# Fitting a nanobody to a streptococcal sugar transporter subunit

How does a binder cover a surface where greasy side chains lie among acids, amides and histidines? Burying the nonpolar groups is favorable, but polar groups buried alongside them lose their water and need new partners. That is the problem posed by this site on the PTS sugar transporter subunit IIA of Streptococcus uberis.

Target: MNLIKNIFSRNVETSKNKDFDIVSPIDGEILPLEFIHDDMFSKQLMGKTLAIKTIENKKVVVCSPVNGKLTTIFPSGHAFGITTDDGVETLVHIGINTVESEGEGFKILKKEYNRNIYIGEPIVEVNIEYLSQFYDLTIFVIVTNSNGKEINFKSPSFIKKEQSLLD

Starting nanobody: QVQLAESGGGLVQPGGSLRLSCSASGGISEIFAEGWYRQAPGKQRELVASIRTIFGPRTNYADSVKGRFTISRDNVEKRVYLEMNNLKPEDTAVYYCNAIDGLQQYWGQGTQVTVSS

Numbering runs sequentially along each chain, rather than by an antibody scheme. All structures and binding effects here come from computation, not experiment.

At the start, the binder's CDR1 sets E30 and F32 around target F74. CDR2 lays I54 and F55 against the target's strands, while R52 and R58 form salt bridges with target E89. In CDR3, L103 meets a target helix. Each variant changes the binder and is compared with the baseline, the best design so far.

## 1. F55M and G56S

In CDR2, F55 lies against target G81, E89, T90, L91 and T144, and its backbone hydrogen-bonds to T72. G56 grazes target T71 and Y113. What happens with methionine and serine in their places?

Result: The modelled interface deteriorates, and the binder cannot be placed reliably. A flexible chain may cover this patch less well than a flat ring, though either change could be responsible.

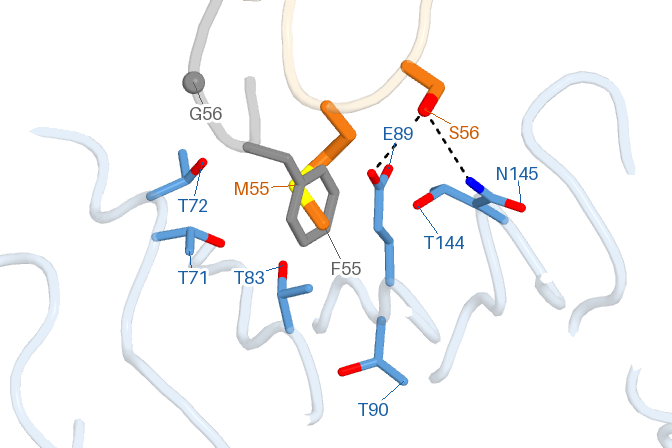
F55M and G56S near target T71, T72, E89 and T144, with old side chains gray, new ones orange and target residues blue. These views use one predicted model apiece and draw its polar contacts as dashes; the text goes by what most predictions agree on, which may be fewer bonds.

## 2. G56S and L103S

G56 has only marginal contacts, while L103 rests on target M40 and F41. What does serine at both positions do?

Result: The variant is predicted to bind better and becomes the baseline. S56 brushes target E89. S103 lies against target N97 and hydrogen-bonds to its backbone, and binder Q104 gains a hydrogen bond to target E100. Polar pairing by CDR3 plausibly outweighs the lost greasy contact, but neither change is isolated.

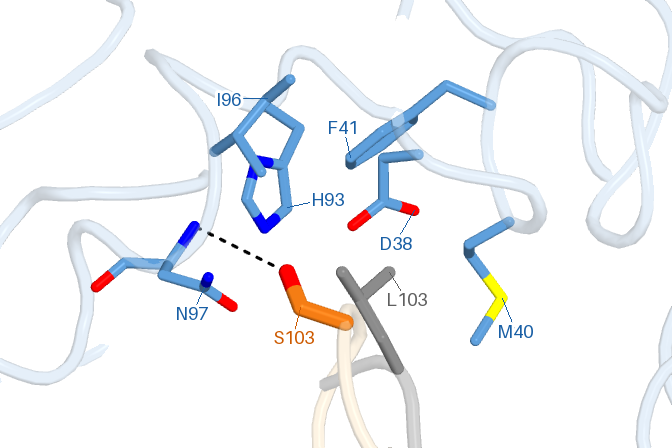
L103S beside target M40, F41 and N97.

## 3. S56K and Q104Y

S56 just reaches target E89, and Q104 hydrogen-bonds to target E100. How do a lysine and a tyrosine fare beside these acids?

Result: This variant is inferior by the score. K56 forms no salt bridge and still only skims E89. Y104 touches and hydrogen-bonds to both target N97 and E100, so the contacts do not explain the decline.

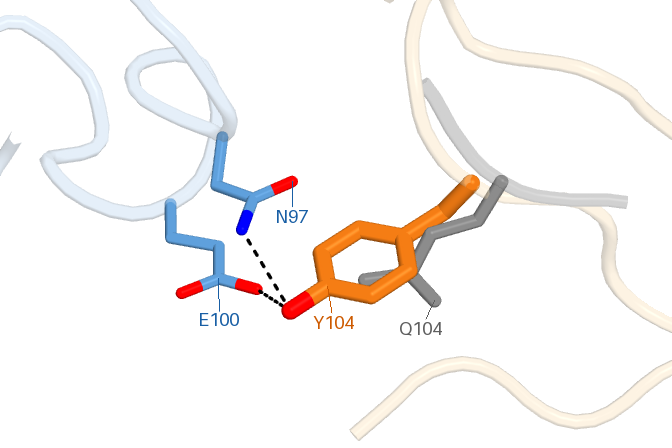
Q104Y beside target N97 and E100.

## 4. R52L and R58Q

In CDR2, R52 forms a salt bridge with target E89, while R58 now only grazes target E89, T144 and N145. What follows when both become neutral?

Result: The pair is predicted to be strongly deleterious, and no dependable binding geometry emerges. Removing the charge partner of E89 is the likeliest cause, although R58Q may contribute.

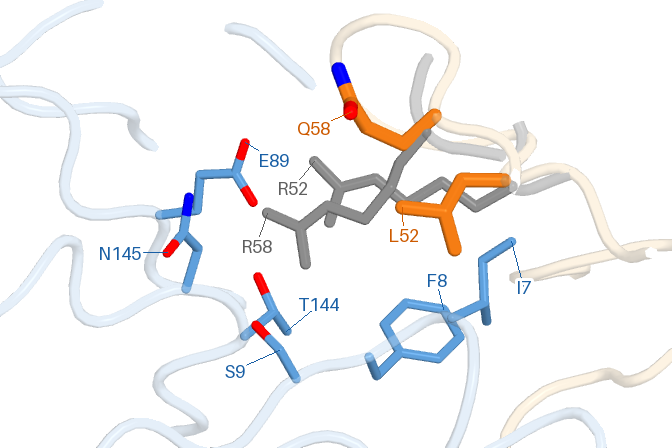
R52L and R58Q near target E89, T144 and N145, with the variant laid onto the earlier design's pose.

## 5. I51Y and Q104R

I51 in CDR2 makes no persistent contact with the target, and Q104 hydrogen-bonds to target E100. What do tyrosine and arginine bring?

Result: The modelled interface improves, and both changes enter the baseline. R104 forms a salt bridge with E100, and also touches and hydrogen-bonds to target N97. The charge pair is a plausible reason. Y51 has no lasting target contact, but could act indirectly by shaping CDR2.

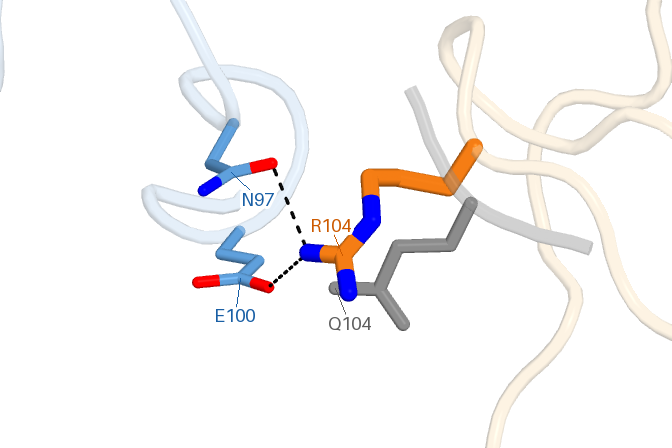
Q104R beside target N97 and E100.

## 6. R52K and F55M

R52 pairs with target E89, and F55 covers the neighboring strands. Can lysine and methionine do the same work?

Result: The variant is predicted to bind worse. K52 loses the salt bridge, and M55 keeps only target G81, E89 and T90. The binder shifts: S56 hydrogen-bonds to target E89, R58 meets target N145 and I100 meets target M40, but E30 loses its hold on target P75 and S76. Positive charge alone apparently cannot preserve the arrangement once the ring is also gone.

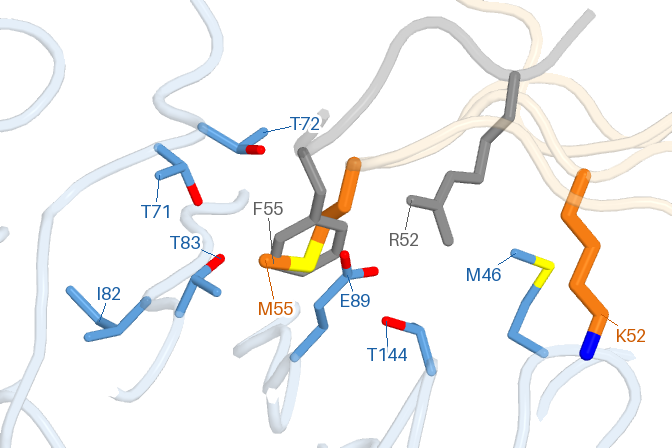
F55M and R52K near target M46, T72, E89 and T144.

## 7. I54V and N98D

I54 in CDR2 sits against target T72 and F74, whereas N98 in CDR3 has no steady partner on the target. What comes of trimming one and charging the other?

Result: The modelled interface deteriorates sharply. V54 touches the same residues and D98 remains out of steady contact, leaving the loss unexplained. Looser packing or a charge that unsettles CDR3 are possibilities.

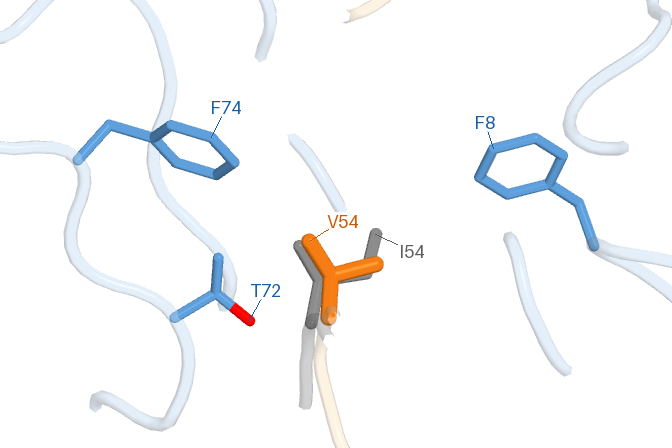
I54V near target F8, T72 and F74.

## 8. F55M and G102T

F55 spans the patch around target T90, and G102 in CDR3 lightly touches target H78, H93 and V99. How does methionine combine with a threonine here?

Result: By the score, the variant is far inferior, with no trustworthy placement. Threonine's branch might crowd the histidines, but the missing ring could suffice.

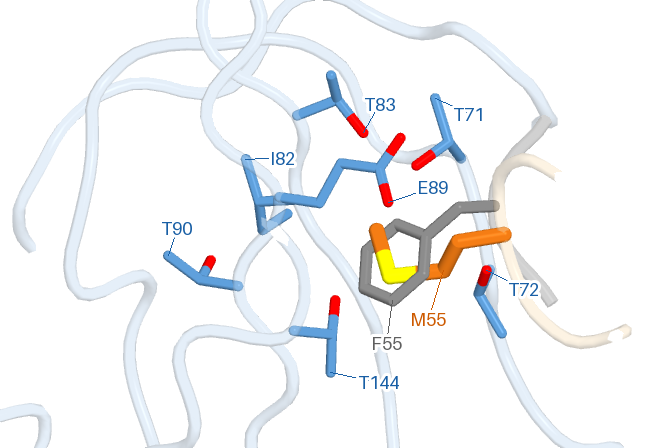
F55M near target T72, E89, T90 and T144.

## 9. I54L and F55M

I54 contacts target T72 and F74, and F55 continues that coverage toward L91. What if both stay nonpolar but change shape?

Result: Predicted binding is much worse, and the complex has no well-defined arrangement. This suggests that the strands need a particular shape as well as nonpolar bulk, though the two changes cannot be separated.

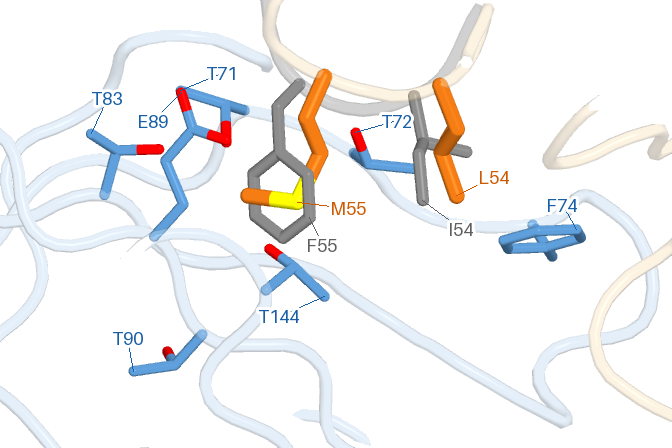
F55M and I54L near target T72, F74, E89 and T90.

## 10. G102S and S103N

G102 skims target H78, H93 and V99. In the current baseline, S103 only brushes target M40, F41 and H93. What do slightly larger polar residues do here?

Result: The pair is predicted to be beneficial and is carried forward. S102 hydrogen-bonds to target H78 and H93 and rests against H78 and V99. N103 hydrogen-bonds to target D38 and N97, including the N97 backbone, while lying against M40, F41 and H93. Binder R104 loses its hydrogen bond to N97, and E30 some packing with target S76. The likely gain is that these side chains fill space while also satisfying polar groups.

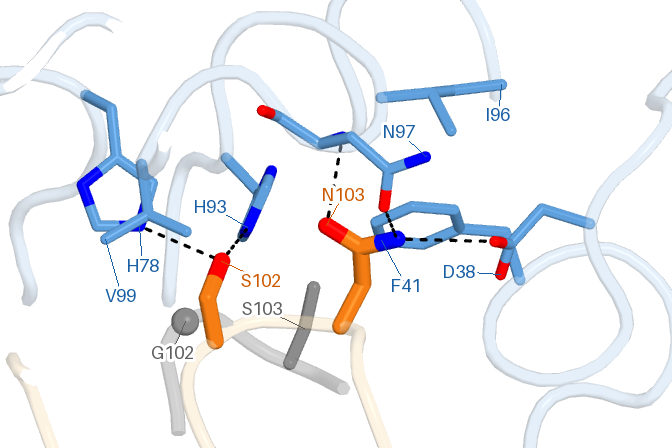
S103N and G102S among target D38, F41, H78, H93 and N97.

## 11. F55M and N103S

F55 covers the target strands, and N103 links target D38 and N97. What happens with methionine at the first and serine restored at the second?

Result: The modelled interface deteriorates badly, leaving the binder's position uncertain. Serine served in earlier baselines, which casts suspicion on F55M, although losing asparagine's reach may add to the cost.

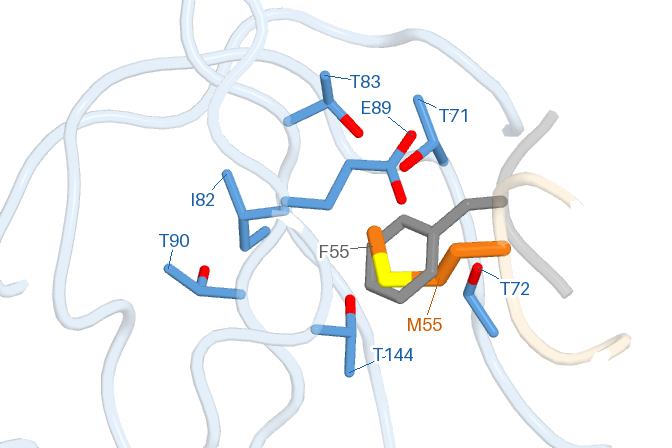
F55M near target T72, I82, E89 and T90.

## 12. F55M and S102T

F55 lies over target G81 and L91, while S102 hydrogen-bonds to target H78 and H93. How does methionine pair with threonine, which keeps the hydroxyl?

Result: The variant is predicted to bind far worse and has no credible docking arrangement. Since threonine at 102 again comes with F55M, its own effect remains unknown.

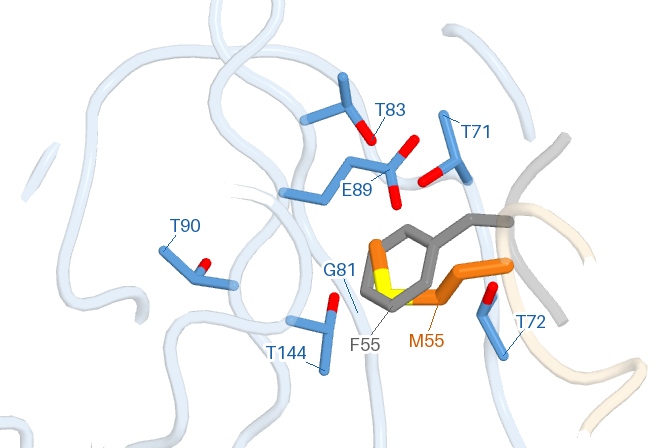
F55M near target T72, G81, E89 and T90.

## 13. E30D and F55M

E30 hydrogen-bonds to target S76 and H78 and lies against F74, H78 and V99. F55 sits by target T90. What does a shorter acid do alongside methionine?

Result: These changes are predicted to be highly deleterious, and the binder finds no reliable orientation. Aspartate may fall short of its partners, but F55M confounds that reading.

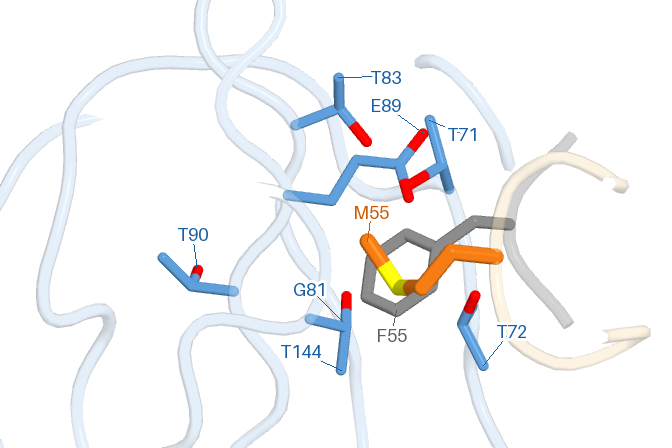
F55M near target T72, G81, T90 and T144.

## 14. F55M and I100L

F55 makes broad contact with the target strands, whereas binder I100 in CDR3 merely grazes target M40. How does this combination fare?

Result: It is markedly inferior by the score, and its placement is unresolved. With so little contact at stake at I100, the lost ring is the likelier cause.

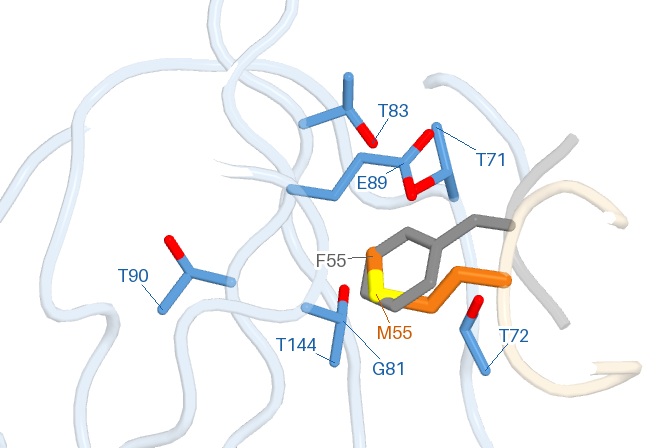
F55M near target T71, T72, E89 and T90.

## 15. R52K and F55M

R52 still pairs with target E89, beside the patch under F55. Does this pair of changes behave differently now that CDR3 carries S102 and N103?

Result: The modelled interface deteriorates greatly. K52 trades the salt bridge for a hydrogen bond to the backbone of target M46. M55 touches target G81, I82, E89, T90 and L91, but loses T72 and T144. As the binder shifts, I54 gains target M46 and L91 and S56 bonds to E89, while E30 loses its hydrogen bonds to target S76 and H78. Changes in CDR2 seem able to dislodge CDR1.

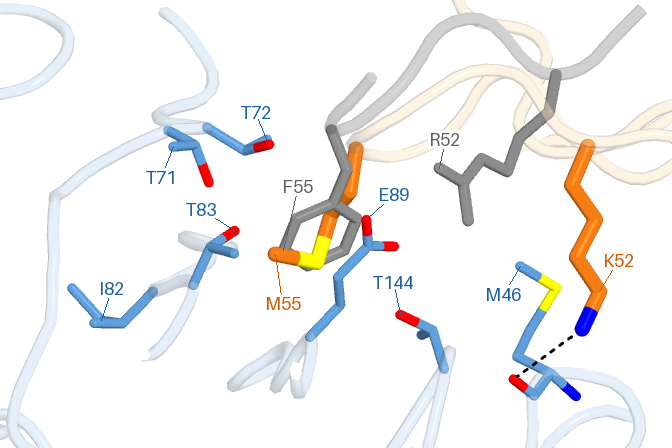
F55M and R52K near target M46, I82, E89 and T144.

## What this target wants

The best design is variant 10, which differs from the start by I51Y, G56S, G102S, L103N and Q104R. It is predicted to bind far better than the starting nanobody, with moderate confidence in the modelled interface.

Final nanobody: QVQLAESGGGLVQPGGSLRLSCSASGGISEIFAEGWYRQAPGKQRELVASYRTIFSPRTNYADSVKGRFTISRDNVEKRVYLEMNNLKPEDTAVYYCNAIDSNRQYWGQGTQVTVSS

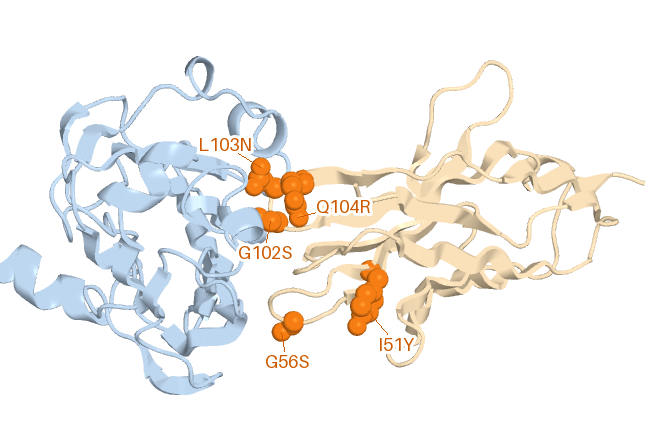
The final complex, with the target pale blue, the binder pale orange and side chains that differ from the start as orange spheres.

The predictions favor a nonpolar center, with binder F32 and I54 around target F74 and an aromatic F55 across the strands. Around it they favor matched polar partners: E30 for target S76 and H78, and R52 for target E89. In CDR3, they favor a small hydroxyl at 102 for target H78 and H93, an amide at 103 for D38 and N97, and arginine at 104 for E100.

They argue against methionine at 55, replacing R52, and the combinations I54V with N98D and S56K with Q104Y. Because changes always come in pairs, single-position preferences remain inferences. The broad pattern is to preserve the shape and salt bridge of CDR2 while giving the target's polar groups partners in CDR3.